An arginine projecting from a helix, with hydrophobic side chains on one side and an aspartate a turn away, marked the site studied on a plasmid stabilization protein from Actinomycetes. Single edits to a 90-residue minibinder against this site were each compared with the best design up to that point, the working design. All structures and changes in binding were computed, and none was checked by experiment.

Target sequence: MPQYKVEIAESAIKQLRRIDKPHLARIRAAIDQLATDPRPNGCKLLKDKPGCWRIRVGDYRIIYTIEDDRLVVTVIKVGSRGDVYDRL

Starting binder: PSYLFAMRFLIAALGDDEEGKRLARRIAADPLRTTPEQVRRLLDLAKSSGPTALAYAYIALSDVIAVVKERDPAHGEELDRVLDAWFESQ

Predicted complex (target, then binder):
């Protein structure tokens, strides 16, 4: 698998700050994994948002886009499953 | 340690900001000596580099603060308040 550059959109920063600190390490690890595998086991292409993918980390979801031609993954949302899906 | 991974991504995201990279490495080398001024300065430099750098600075500093809190709770709580205050002022 090629190495992807991971970018984090400004919209995700406020959401990262709302994550309980003990869970933040697991969220970071999941984001970092996207650099080597942008479609890990359990990823899902969202039906309601073209080009948006989702992975799960416990009760949290990470919403991101993949640009395979540029080898870029952009994290656009991070939050609990209720919050993330309601606001897409 | 988990903060080292976040620091590596932060350093990459800082691009040509050599002051930011040196500061990130200094904190990573000795997290227990991290000061409020270093926290503020790293956040300022990361913000100027872009949202990816700022996000990784937040994550890395949160992990550093957790380590500091475990060994020196008063110091760790001070740094945590500094981190929160910085974001409140943006």
């Amino acid at each position: 698998m090629p190495q992807y550059k991971v970018e984090i959109a400004e919209s995700a920063i406020k959401q990262l700050r709302r994550i309980d600190k003990p869970h933040l390490a697991r969220i970071r690890a999941a984001i970092d994994q996207l650099a080597t595998d942008p479609r890990p086991n359990g990823c899902k292409l969202l039906k309601d948002k073209p080009g948006c993918w989702r992975i799960r980390v416990g009760d949290y979801r990470i919403i991101y886009t993949i640009e395979d031609d540029r080898l870029v993954v952009t994290v656009i949302k991070v939050g609990s499953r209720g919050d993330v899906y309601d606001r897409l | 340690p988990s903060y080292l991974f976040a620091m590596r991504f932060l350093i990459a995201a800082l691009g040509d900001d050599e002051e930011g990279k040196r500061l990130a490495r200094r904190i990573a080398a000795d997290p227990l000596r991290t000061t409020p001024e270093q926290v503020r300065r790293l956040l300022d430099l990361a913000k100027s580099s872009g949202p990816t750098a700022l996000a990784y600075a937040y994550i890395a500093l949160s992990d550093v603060i957790a380590v500091v809190k475990e060994r020196d709770p008063a110091h760790g709580e001070e740094l945590d308040r500094v981190l929160d205050a910085w974001f409140e002022s943006q």

The arginine was target R28. It lay on a helical surface that also carried I13, L16, R17, K21, L24 and D32, next to a strand bearing V6, E7 and I8. The binder met this surface mainly through its helix 4, with helices 1 and 5 adding contacts at the flanks.

The edit P51M replaced a proline in binder helix 4 that rested against target E10. It was predicted to be severely damaging. The variant could not be placed reliably on the target, so its contacts were unknown. Proline restricts the backbone and often suits the start of a helix, and a flexible methionine may have lost that local shape. P51 was retained.

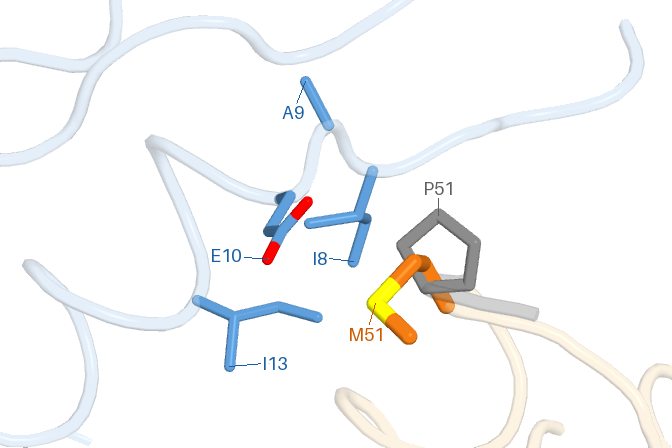
Close-up of P51M with target I8, A9, E10 and I13, showing the old side chain in gray, the new one in orange and target residues in blue. These views use one predicted model apiece and draw its polar contacts as dashes; only those that persist from model to model count as bonds in the text.

At the neighbouring position, T52W removed a threonine that touched target E7 and hydrogen-bonded to the backbone of target I8. This edit was predicted to be damaging and was not kept. The binder sat differently on the target, with the tryptophan against I8, R28 and I31 and hydrogen-bonded to D32. The large ring probably could not fit where threonine met the strand, and its new contacts apparently did not make up for the original arrangement.

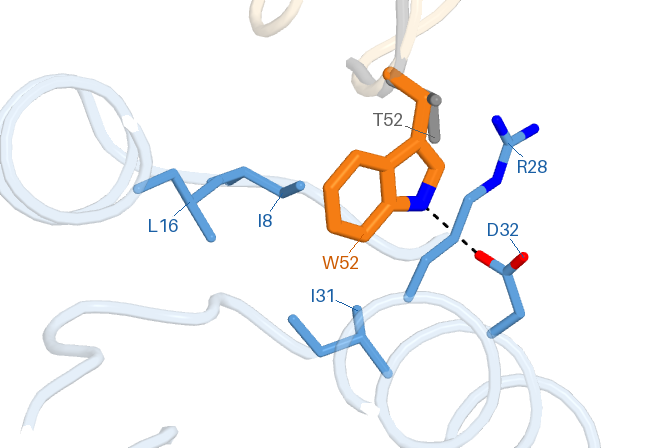
T52W with target I8, L16, R28, I31 and D32, the old binder superimposed on the new arrangement.

L54M exchanged a helix 4 leucine that lay against target I13. The prediction was for a strongly damaging effect, and leucine stayed. No dependable model of the complex emerged. Methionine is also hydrophobic, but it is unbranched and more flexible, which suggested that shape mattered here as well as hydrophobicity.

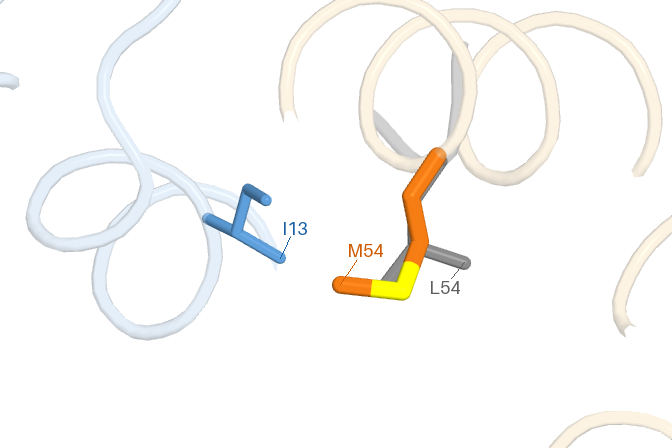
L54M beside target I13.

In binder helix 1, A6W put tryptophan in place of an alanine in contact with target R28. The edit was predicted to be highly damaging and was dropped. The binder's position became uncertain. A space that suited a methyl group next to the arginine may have been too small for an indole ring.

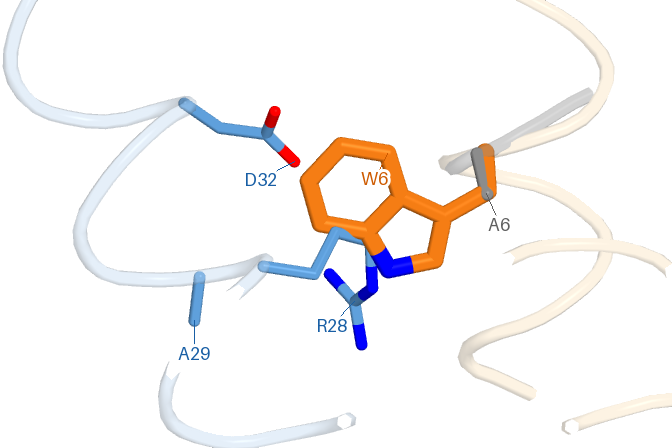
A6W with target R28, A29 and D32, the variant superimposed on the earlier design's position.

A55L enlarged a helix 4 alanine that faced target I8. Predicted to be severely damaging, it left the working design unchanged. The variant had no well-defined binding arrangement. If the helix approached the strand closely at this point, the extra carbons of leucine could have pushed the two apart.

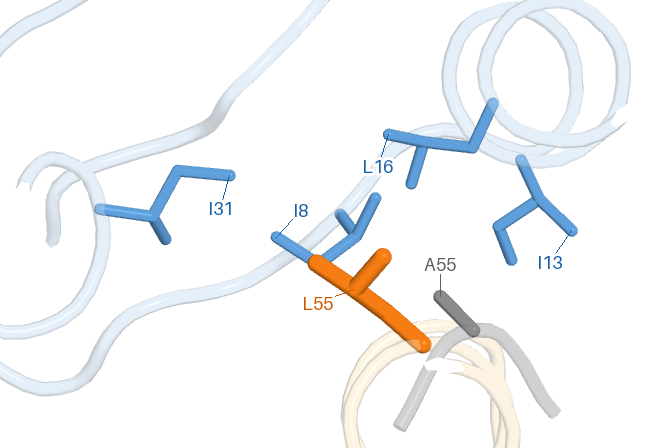
A55L among target I8, I13, L16 and I31.

F87Y added a hydroxyl to the helix 5 phenylalanine that leaned on target R17. The addition was predicted to be strongly damaging, so phenylalanine remained. The complex could not be modelled with confidence, and the earlier contact did not explain so large an effect. The hydroxyl may have lacked room or a hydrogen-bonding partner.

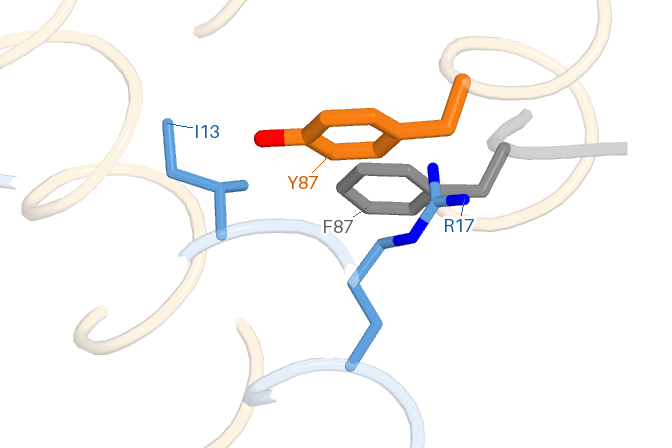
F87Y near target I13 and R17.

A55V returned to the binder alanine opposite target I8 and introduced valine. This too was predicted to be severely damaging, and again no reliable placement was found. With both larger hydrophobic side chains faring badly, limited space was the simplest inference, although valine's weaker preference for helices could also have contributed. The starting binder remained the working design.

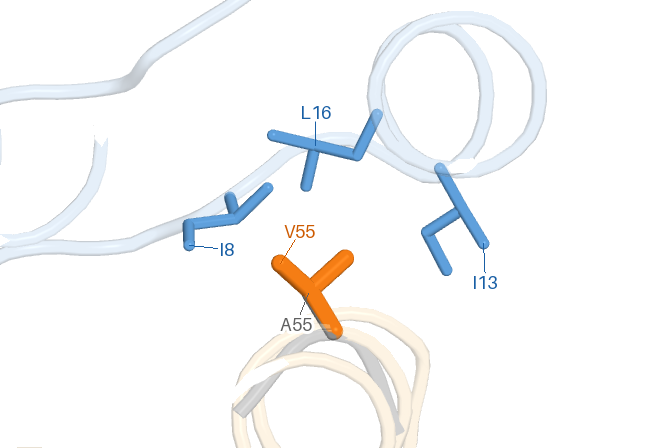
A55V with target I8, I13 and L16, the variant overlaid on the earlier design's position.

Further along helix 4, S62V replaced a serine that only grazed target K21 and L24. The edit was predicted to be strongly advantageous and entered the working design. Valine made close contact with both residues, and elsewhere binder F5 came against target R28. A compact nonpolar group probably suited the surface formed by the leucine and the hydrocarbon stem of the lysine better than a small hydroxyl did.

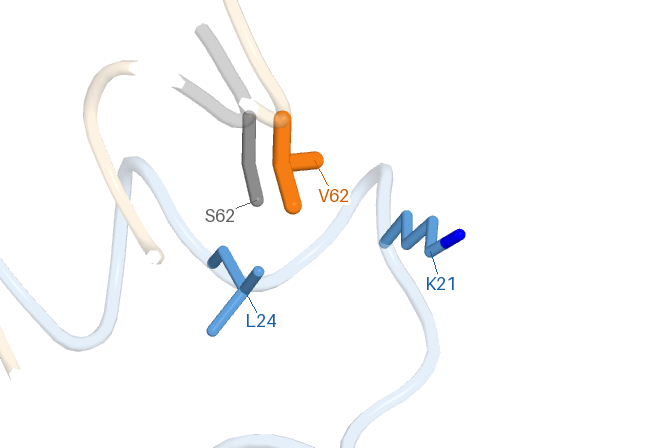
S62V beside target K21 and L24.

Y58T removed the aromatic ring of a helix 4 tyrosine, which in the working design lay along target R17. A highly damaging effect was predicted, and tyrosine was retained. The variant's contacts could not be established. Threonine keeps a hydroxyl but is much shorter, and it probably could not cover the surface that the ring had reached.

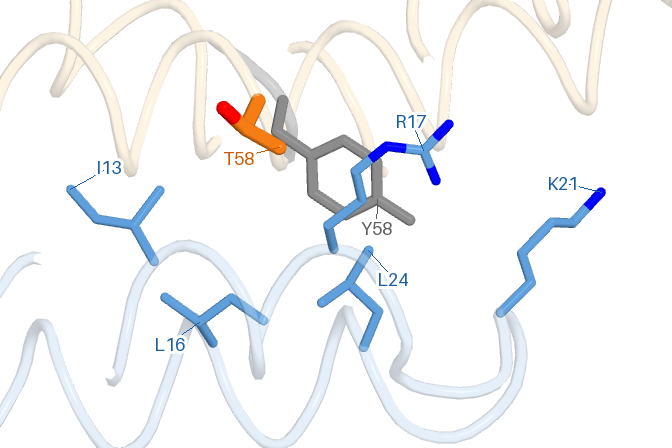
Y58T with target I13, L16, R17, K21 and L24.

V62L lengthened the binder valine that touched target K21 and L24. It was predicted to be severely damaging, and valine stayed. Leucine kept the contact with K21 but lost L24, while binder F5 left target R28. Binder D63 gained a salt bridge to R28, but binder K69 came close to the similarly charged target K21. Taken with the serine result, this suggested a narrow size preference, with valine filling a space that leucine could occupy only by shifting the interface.

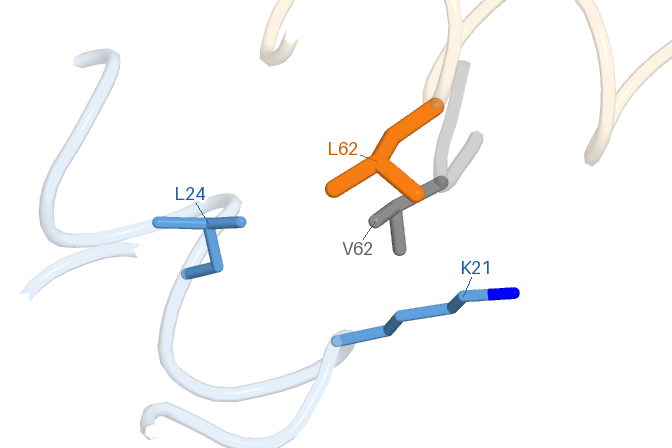
V62L beside target K21 and L24.

I59L moved the branch point of a helix 4 side chain that was then in contact with target R28. This edit was predicted to be advantageous and was carried forward with S62V. Leucine touched both L24 and R28 on the target, and binder A55 gained a contact with target I13, although binder F5 lost its contact with R28. Because the two residues are isomers, the gain probably came from shape, perhaps helped by leucine's greater preference for helices.

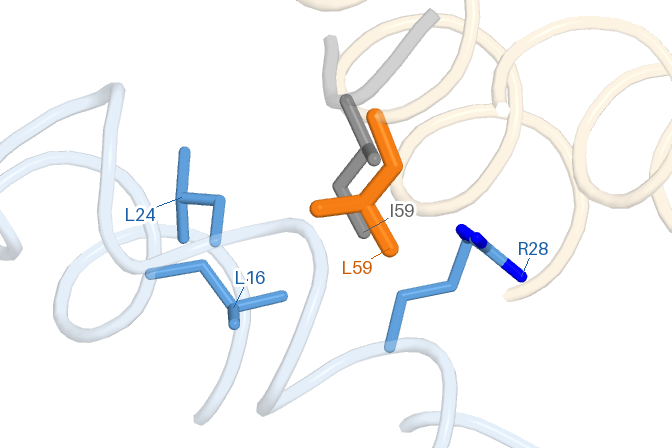
I59L among target L16, L24 and R28.

D63E extended a helix 4 aspartate that by now formed a salt bridge with target R28. The extension was predicted to be advantageous, and it joined the working design. Glutamate preserved the salt bridge and also touched target A25, while the backbone of binder S2 gained a hydrogen bond to R28. The additional methylene probably let the acid reach the arginine more comfortably while offering some nonpolar surface to the alanine.

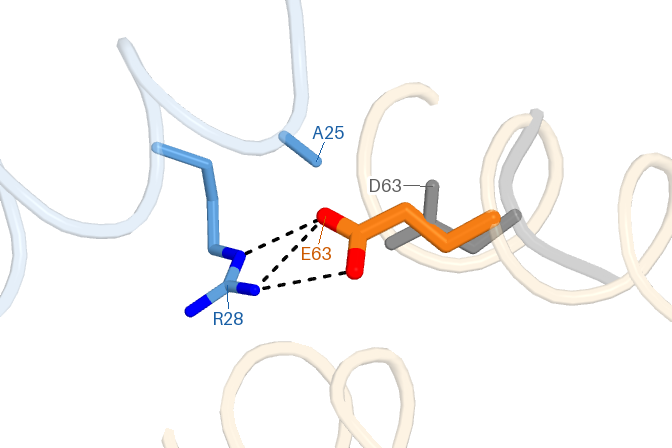
D63E with target A25 and R28.

L59D placed an acid where the binder leucine now rested among target L16, L24 and R28. The variant was predicted to be severely damaging and was set aside. It yielded no trustworthy binding geometry. Aspartate might in principle have paired with the arginine, but burying a charge beside the target's leucines and giving up hydrophobic contact probably cost much more.

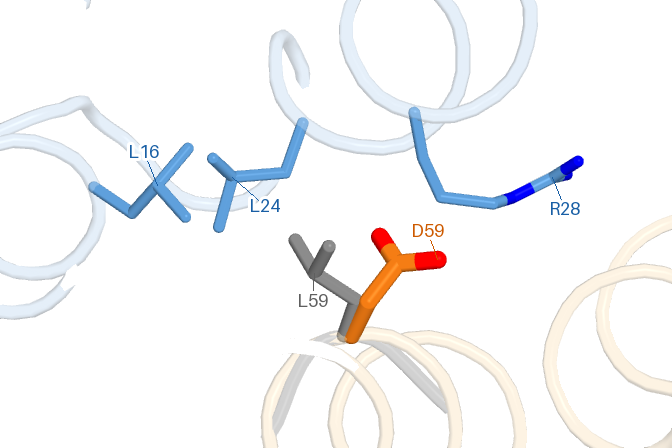
L59D with target L16, L24 and R28, the variant superimposed on the earlier design's position.

Y56W changed a helix 4 tyrosine that touched target I8 and R28 and hydrogen-bonded to target D32. The edit was predicted to be tolerated, with essentially no change, and the working design kept tyrosine. Tryptophan spread across target V6, I8, R28, I31 and D32 without making the hydrogen bond, and binder F5 regained contact with R28. The broader packing may have roughly offset the lost polar interaction.

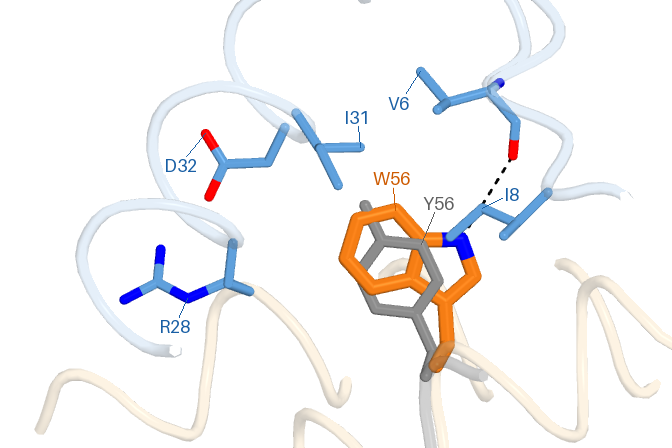
Y56W among target V6, I8, R28, I31 and D32.

In helix 5, D80E lengthened an aspartate that formed a salt bridge with target K21. The predicted effect was neutral, so the edit was tolerated but not adopted. Glutamate maintained the salt bridge and also lay against the lysine side chain. The charge pairing appeared to matter more here than the length of the acid.

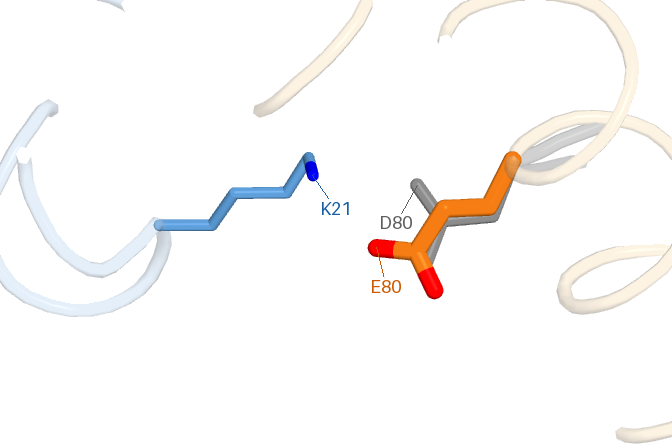
D80E beside target K21.

S2Q replaced the helix 1 serine whose backbone hydrogen-bonded to target R28. Glutamine was predicted to be tolerated, with no clear gain or loss, and serine was kept. The same backbone hydrogen bond persisted. Since the interaction did not involve the side chain, the identity of this residue probably mattered little.

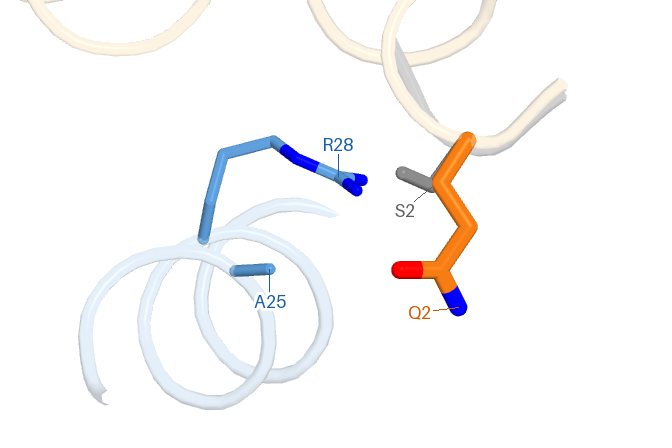
S2Q near target A25 and R28.

F9H substituted a smaller, more polar ring for the helix 1 phenylalanine that touched target V6, D32 and A35. It was predicted to be tolerated, about level with the working design, and was not carried forward. Histidine retained only the contact with D32, while elsewhere binder E88 formed a salt bridge with target R17. The lost contacts may have contributed little, or the new salt bridge may have compensated, and this variant could not separate those explanations.

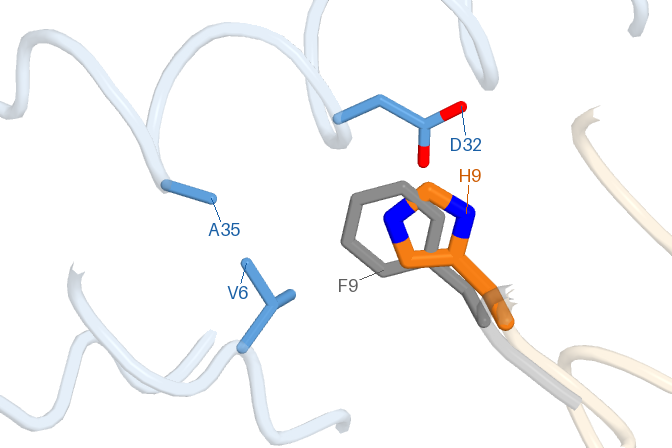
F9H with target V6, D32 and A35.

The best design overall combined S62V, I59L and D63E, all in helix 4. Together they were predicted to be strongly advantageous relative to the starting binder, and the interface was modelled with confidence.

Final binder: PSYLFAMRFLIAALGDDEEGKRLARRIAADPLRTTPEQVRRLLDLAKSSGPTALAYAYLALVEVIAVVKERDPAHGEELDRVLDAWFESQ

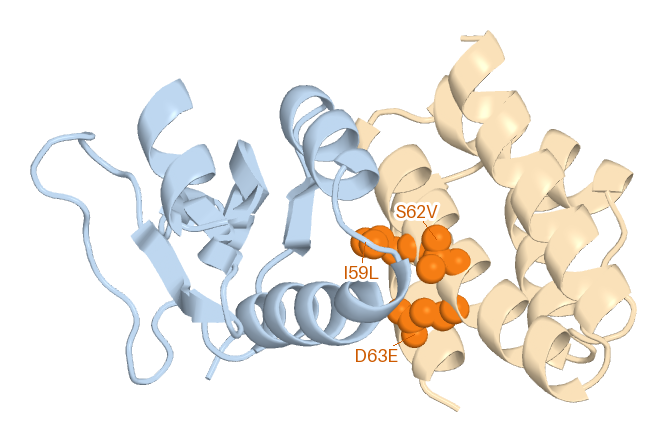
The whole final complex, with the target in pale blue, the binder in pale orange and the side chains introduced by I59L, S62V and D63E as orange spheres.

The predictions favored a binder that laid a closely fitted helix across target I8, I13, L16 and L24. Toward the target strand, that helix was best served by proline at 51, threonine at 52 bonded to the backbone of target I8, leucine at 54 and a small alanine at 55. Large aromatic residues suited binder positions 56 and 58, with tyrosine or tryptophan acceptable at 56. Around target L24, the preferred binder residues were leucine at 59 and a compact valine at 62.

Acidic side chains were favored around this hydrophobic centre. Binder E63 paired with target R28, either acid at 80 paired with target K21, and binder D84, which was never varied, bridged to target R17 and K21 in the final model. On the flanks, alanine at binder position 6 and phenylalanine at 87 were preferred, while positions 2 and 9 each accepted the alternative tried. The predictions argued against added bulk at 6, 52 and 55, methionine at 51 or 54, a short side chain at 58, an acid at 59, serine or leucine at 62, and a ring hydroxyl at 87.